# Reading the interface of a minibinder and a YchJ-like domain

The binder covers a surface of strands, helices and loops on a bacterial YchJ-like middle NTF2-like domain-containing protein. This surface includes an aromatic pocket, a proline-rich stretch and several charged side chains.

Target sequence: MSSVAPTCHCGSENAFIDCCDRYLSGAESAPTAEALMRSRYSAFCLRNPDYLLATLQKDIRAKETRKALLKSFAGTQWRQLKVIRCQRGLLGDKAGEVEFAAFFTQDDEGGQLHERSRFVFEDERWFYVDGDILPPISLSRNEPCWCGSGRKLKKCHLA

Starting minibinder, 88 residues: DDDDLPKNYFARVDVRLTNKDKTKSEDHTVDIAASSKISLRNEAVRRVVEILAASGPEFSAENFILTRLDKDGNILKKAERSYGRMMR

Modelled complex:
């Protein structure tokens, strides 16, 4: 009998148990803004509202409900995350930004969220604050498809 | 290079911008076309981002209405879409 440890949803190419699961389980707090962002993406993939609520900055958390988050999961399947750049958000910083593109399907239609997200370090933990939505990034025909299959875009979901 | 593909998918984008206090609002409607369904949604988001930038930093929008149309302008599908929900 053989088993293969699943790779992380966040696209880091690390095993899930050695990557986002450490933070999702509560065993450790995310040490950087990027680690938090990746773990929140994994939480969306796993439809874990409690982790998403717990990692919102407190003023933002007060405006969010578990019911609204659960409703937002319906019909959306996250396919791939590309972290584009990070600005600050390292050990010792009090703020950071992570720019990413996240690809999904919804009602059998593909979509993309391109966002520059802001994070703060408060009470010895990183929290998500808000972000700016940016225009979608373009993928060329010879790049890997947004769906995460590993096939070229032109041979998978032609742009 | 993907601009060479025929644009056979059509839609109307409706978005309402509001300021933080919701004392001001702007309604915008634009027609778009693209070569695929994902490109159509991407174009809709691109246009909404452009509208937000032109209207100023005090405005935001949570959602827009994407109305898919056929080549004759008949409604195929109408759906409310959020462009910033994942990380909120």
């Amino acid at each position: 009998m053989s088993s293969v440890a699943p790779t992380c949803h966040c696209g880091s190419e690390n095993a899930f148990i050695d990557c986002c699961d450490r933070y999702l389980s509560g065993a450790e707090s995310a040490p950087t803004a990027e680690a938090l962002m990746r773990s929140r993406y994994s939480a969306f993939c796993l439809r874990n509202p409690d982790y998403l609520l717990a990692t919102l900055q407190k003023d933002i958390r007060a405006k969010e409900t578990r019911k609204a988050l659960l409703k937002s999961f319906a019909g959306t399947q996250w396919r791939q995350l590309k972290v584009i750049r990070c600005q600050r958000g390292l050990l010792g910083d009090k703020a950071g930004e992570v720019e990413f593109a996240a690809f999904f399907t919804q009602d059998d239609e593909g979509g993309q969220l391109h966002e520059r997200s802001r994070f703060v370090f408060e009470d010895e933990r990183w929290f998500y604050v808000d972000g700016d939505i940016l225009p979608p990034i373009s993928l060329s025909r010879n790049e890997p498809c947004w769906c995460g299959s590993g096939r070229k875009l032109k041979k998978c979901h032609l742009a | 290079d993907d601009d060479d593909l025929p644009k056979n998918y059509f839609a109307r984008v409706d978005v309402r911008l509001t300021n933080k206090d919701k004392t001001k609002s702007e309604d915008h409607t634009v027609d778009i076309a693209a070569s695929s369904k994902i490109s159509l949604r991407n174009e809709a988001v691109r246009r909404v981002v452009e509208i937000l930038a032109a209207s100023g930093p005090e405005f935001s929008a949570e959602n827009f209405i994407l109305t898919r149309l056929d080549k004759d302008g008949n409604i195929l599908k109408k759906a409310e879409r959020s462009y910033g929900r994942m990380m909120r």

At the start, the binder's first helix lays Ile38, Val45 and Val49 against the target, while Met86 and Met87 in its tail reach aromatic residues. Nothing here has been made or tested: all structures and outcomes are computed.

Each candidate is compared with the parent, the best design so far. Its substitutions carry forward only if it becomes the new parent.

## 1. S82D and M86G

What happens when a binder strand gains a charge and the tail loses a side chain?

Result: The candidate ranks far lower, with no reliable placement on the target. In the parent, Ser82 makes no lasting contact, while Met86 sits among target Tyr41, Phe44, Trp78 and Phe100. Either substitution could be responsible.

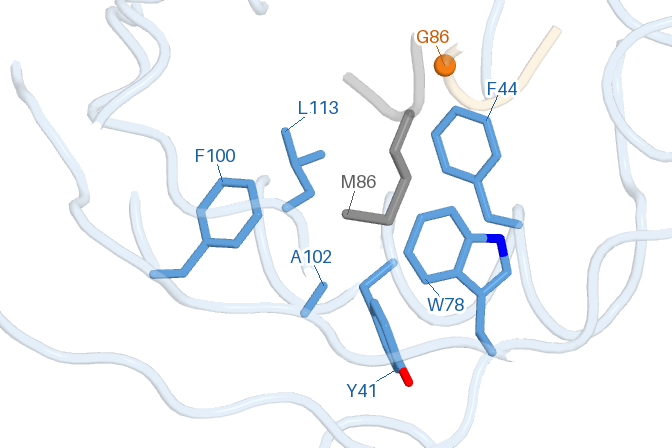
M86G overlaid on the parent's pose, with the old side chain gray, the new residue orange and target residues, including Phe44 and Trp78, blue. These views use one predicted model apiece and draw its polar contacts as dashes; the text goes by what most predictions agree on, which may be fewer bonds.

## 2. I38K

Can lysine replace isoleucine on the binder's helix?

Result: Predicted binding is greatly reduced. Ile38 rests against target Gly110 and Trp146, whereas the lysine variant finds no convincing position. A charge probably suits this nonpolar patch poorly.

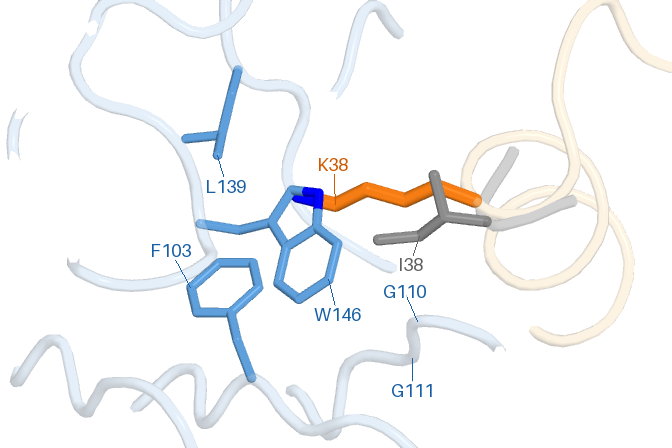
I38K overlaid on the parent's pose, near target Gly110 and Trp146.

## 3. M86N

How does a small polar side chain fare in the tail?

Result: It scores far below the parent. Met86's aromatic contacts give way to an uncertain pose, perhaps because an amide is costly to bury in a greasy pocket.

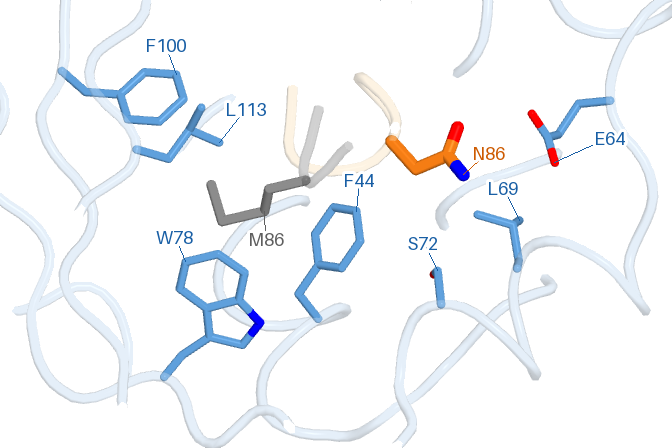
M86N with target Phe44, Trp78 and Phe100.

## 4. M86G

What does glycine do here on its own?

Result: The candidate ranks far higher and becomes the parent. Gly86 gives up the aromatic contacts and only grazes target Leu113, Glu115 and Ile133. Binder Met87 stops packing against target Met37 and Glu115, and binder Arg85 gains a salt bridge to target Glu64.

Glycine's flexibility may let the tail settle in a way that methionine and asparagine do not. The comparison also implicates S82D in candidate 1.

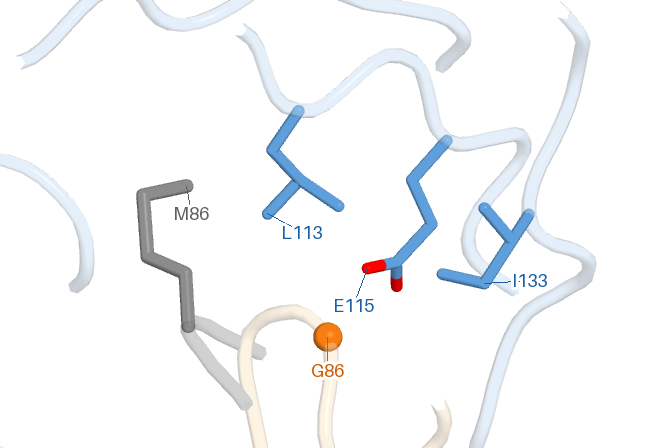
M86G near target Leu113, Glu115 and Ile133, with the old binder overlaid on the new pose.

## 5. D2V and V45W

What follows from valine near the binder's N-terminus and tryptophan on its helix?

Result: The modelled interaction gets much weaker. Position 2 remains marginal. Trp45 keeps target Pro136 and adds Ile133, but binder Ile38 loses target Gly110 and Gly111. The bulky ring may displace the helix, though neither substitution is isolated.

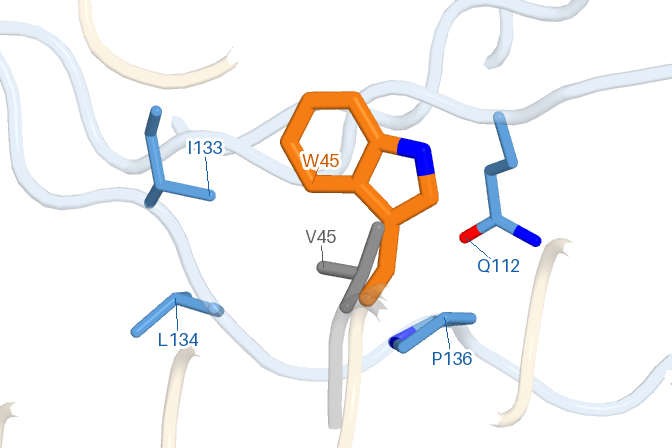
V45W beside target Ile133 and Pro136.

## 6. I38Y

Does an aromatic ring at binder position 38 matter?

Result: Predicted binding is essentially unchanged, and the parent stays. Tyr38 keeps isoleucine's contacts with target Gly110, Gly111 and Trp146. Its added hydrogen bond to target Gln112 brings no evident benefit.

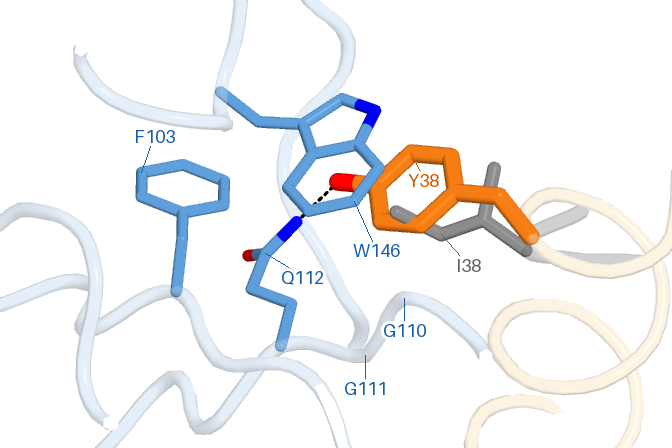
I38Y with target Gln112 and Trp146.

## 7. K37R and R88M

What if the binder's helix gains an arginine while its tail loses one?

Result: This pair comes out far behind in the prediction, without a dependable pose. In the parent, Lys37 touches target Glu109, while Arg88 contacts target Arg40, Ile60 and Tyr128 and pairs with Glu64. Losing that salt bridge is one possible cause.

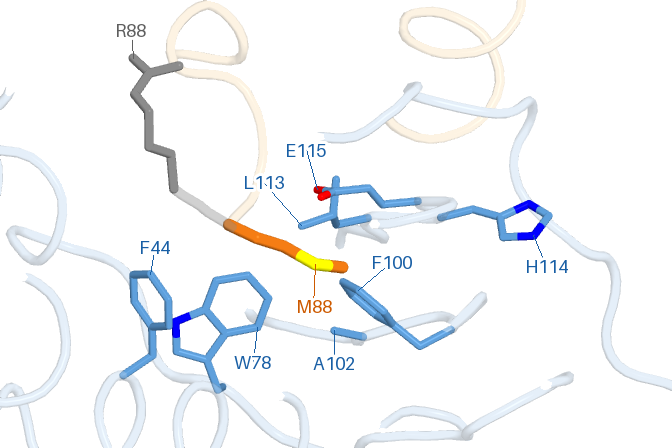
R88M overlaid on the parent's pose, near target Phe44, Trp78 and Phe100.

## 8. R88E

How does reversing the binder's last side-chain charge play out?

Result: The candidate ranks far lower and cannot be placed with confidence. Arg88's partner, target Glu64, would plausibly repel a glutamate.

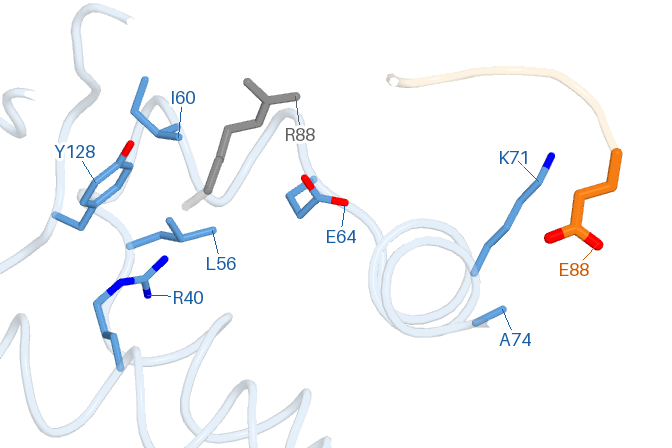
R88E overlaid on the parent's pose, near target Arg40 and Glu64.

## 9. I38Y and S39L

What happens when the tyrosine arrives with a neighbouring leucine?

Result: Predicted binding is improved, and both substitutions join M86G in the new parent. Ser39 has no steady partner, but Leu39 meets target Leu158, as does binder Ser36. Tyr38 now also reaches target His157 and Leu158.

Since I38Y alone is neutral, the gain appears to need leucine's hydrophobic contact, either by itself or together with the tyrosine.

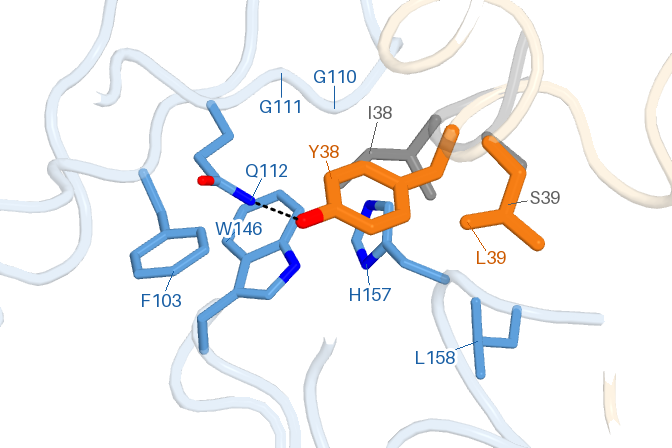
I38Y and S39L with target Trp146, His157 and Leu158.

## 10. V49L and R88L

How do leucines fare in both helix and tail?

Result: The candidate scores below the parent. Leu49 adds target Leu134 to Pro135. Leu88 trades arginine's salt bridge for target Tyr41, Phe44 and Phe100, while binder Met87 loses Tyr41 and Phe100. The tail residues may compete for one pocket, although V49L could contribute.

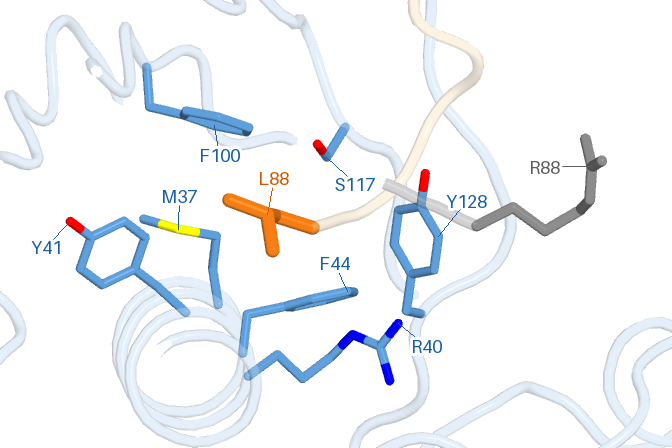
R88L near target Tyr41, Phe44 and Phe100, with the old binder overlaid on the new pose.

## 11. D2Y and L5E

Does moving a negative charge along the binder's N-terminus make a difference?

Result: The ranking is about the same. Glu5 takes over Asp2's salt bridge to target Arg141, and Tyr2 hydrogen-bonds to the backbone of target Leu139. The exchange seems roughly even.

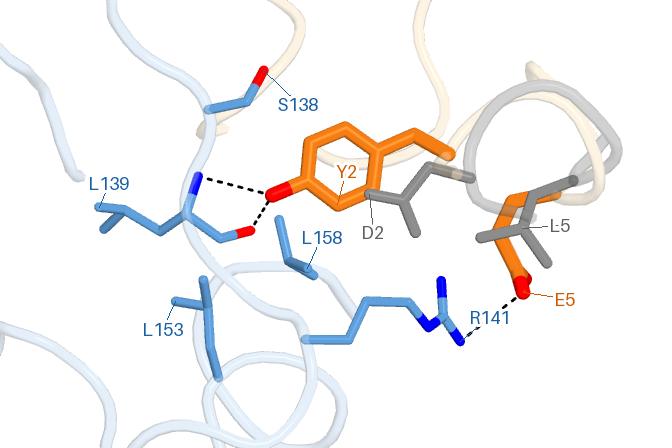
D2Y and L5E beside target Leu139 and Arg141.

## 12. D2W and L5N

What if both positions are uncharged?

Result: Predicted binding holds about level. Trp2 and Asn5 only brush target Arg141, but binder Asp3 picks up the salt bridge, which may compensate for losing Asp2.

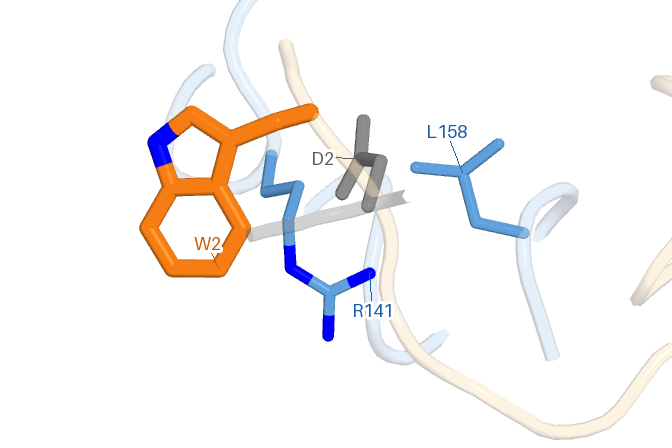
D2W near target Arg141 and Leu158.

## 13. R46W and V49W

What do two tryptophans on the helix do?

Result: The candidate roughly ties with the parent. Trp46 lies against target Pro135 and Pro136, which Arg46 scarcely reaches, and Trp49 adds target Leu134. More contact here does not translate into a higher rank.

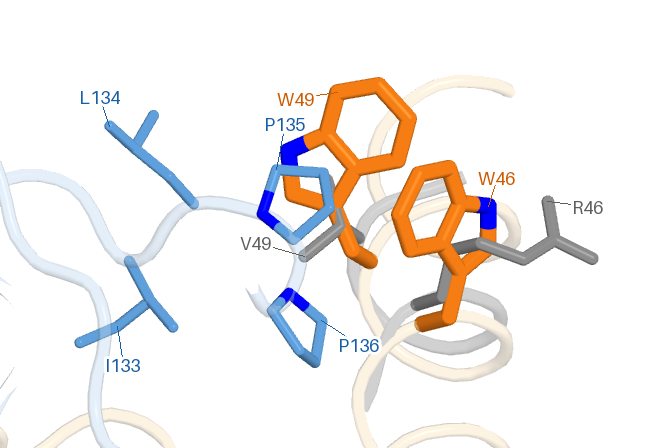
R46W and V49W along target Leu134, Pro135 and Pro136.

## 14. Y83H and R85N

Can smaller polar residues serve in the binder's tail?

Result: Predicted binding is sharply reduced. His83 loses tyrosine's contact with target Ile133, and Asn85 loses arginine's contacts with target Glu64 and Ser72. Lost packing, the lost salt bridge or both may matter.

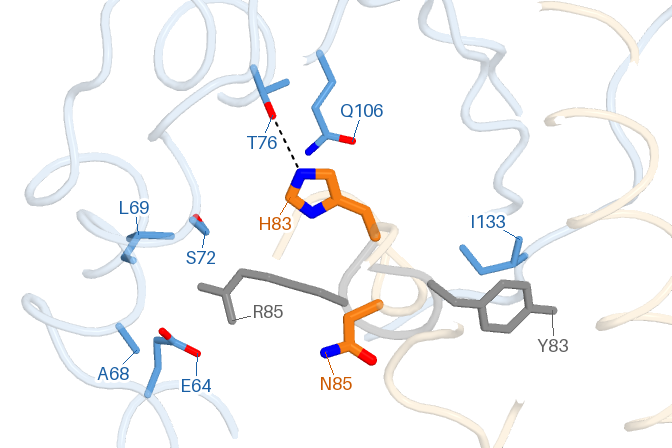
Y83H and R85N with target Glu64, Ser72 and Ile133.

## 15. S36F

What does phenylalanine do just before the helix?

Result: The modelled interaction gets weaker. Phe36 touches target Leu158 as serine does, but binder Tyr38 loses target Gly110, Gly111 and its hydrogen bond to Gln112. The ring may crowd the tyrosine out of position.

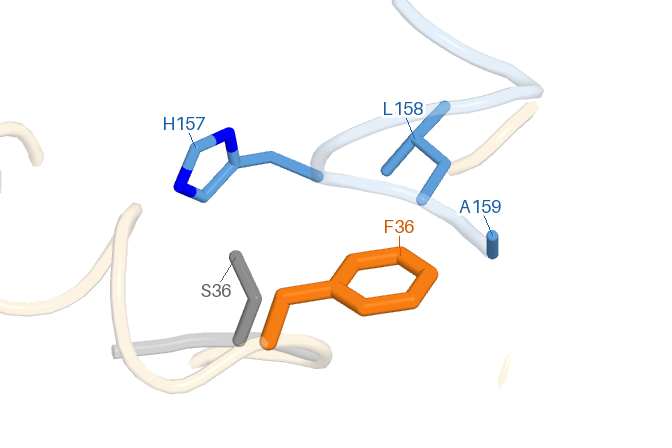
S36F beside target His157, Leu158 and Ala159.

## 16. V49E

How does an acid fare at binder position 49?

Result: It ranks lower. Glu49 still touches target Pro135, where a charge is probably less welcome than valine. Binder Ser36 and Tyr38 also lose target Leu158.

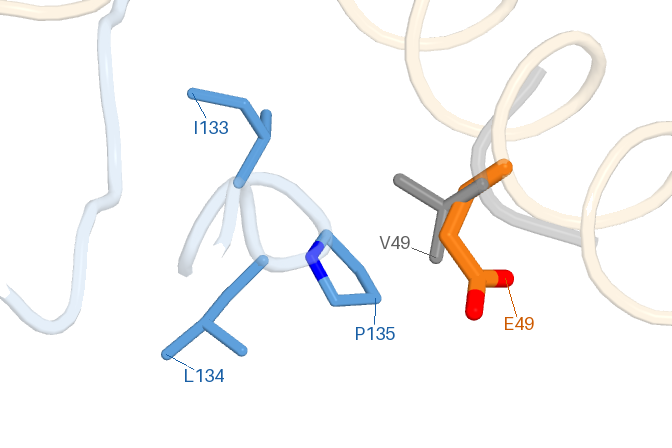
V49E near target Ile133, Leu134 and Pro135.

## 17. V49Y

And tyrosine at the same position?

Result: Predicted binding is about unchanged. Tyr49 keeps target Pro135 and adds Leu134. The same Leu158 contacts disappear as with glutamate, so charge is the likelier explanation for that earlier drop.

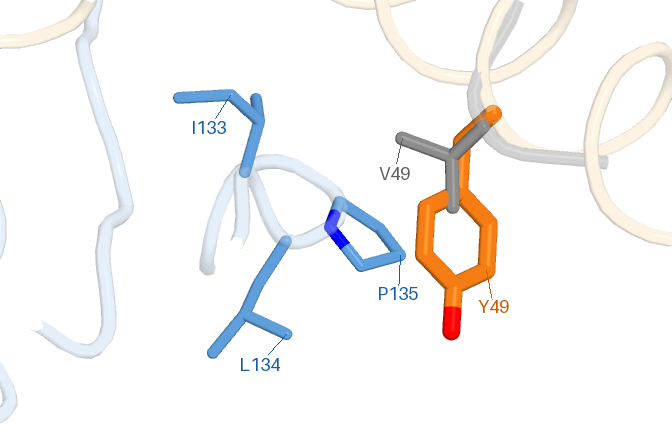
V49Y near target Ile133, Leu134 and Pro135.

## 18. V45M

Does a longer, flexible side chain at binder position 45 change anything?

Result: The candidate comes out about even in the prediction. Met45 rests on target Pro136 just as valine does, suggesting that either covers it adequately.

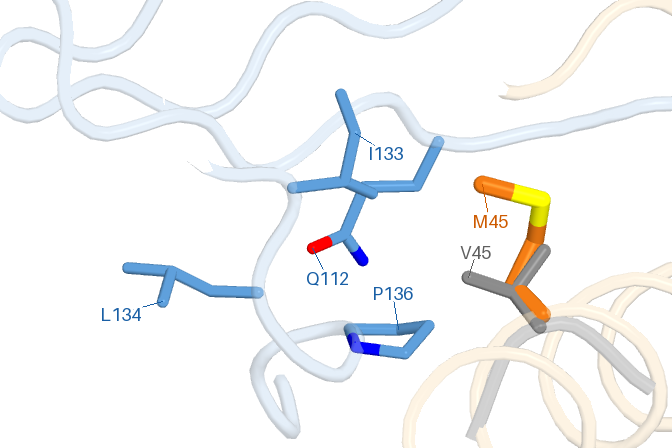
V45M beside target Ile133 and Pro136.

## What this target wants from a binder

The best design is candidate 9, which carries I38Y, S39L and M86G and ranks far above the start.

Final sequence: DDDDLPKNYFARVDVRLTNKDKTKSEDHTVDIAASSKYLLRNEAVRRVVEILAASGPEFSAENFILTRLDKDGNILKKAERSYGRGMR

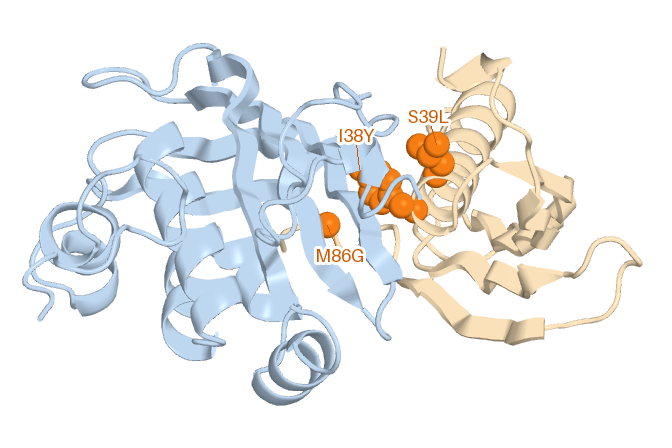
The final complex, with the target pale blue, the binder pale orange and the side chains changed from the start as orange spheres.

In the binder's tail, the predictions favor glycine at 86, with Met87 filling the pocket of target Tyr41, Phe44, Trp78 and Phe100. They also favor keeping Tyr83 against target Ile133, and Arg85 and Arg88 paired with target Glu64.

On the helix, they favor Tyr38 with Leu39, covering target Trp146, His157 and Leu158. Valine or methionine suits position 45, and valine or an aromatic residue suits 49. Binder Arg41, Lys77 and Arg81 supply polar contacts to target Gln106, Asp107 and Glu109, though no candidate probes them. The N-terminus tolerates the changes that leave an acid paired with target Arg141.

The predictions disfavor lysine at binder position 38, phenylalanine at 36, asparagine at 86, glutamate at 49 or 88, and aspartate at 82 alongside Gly86.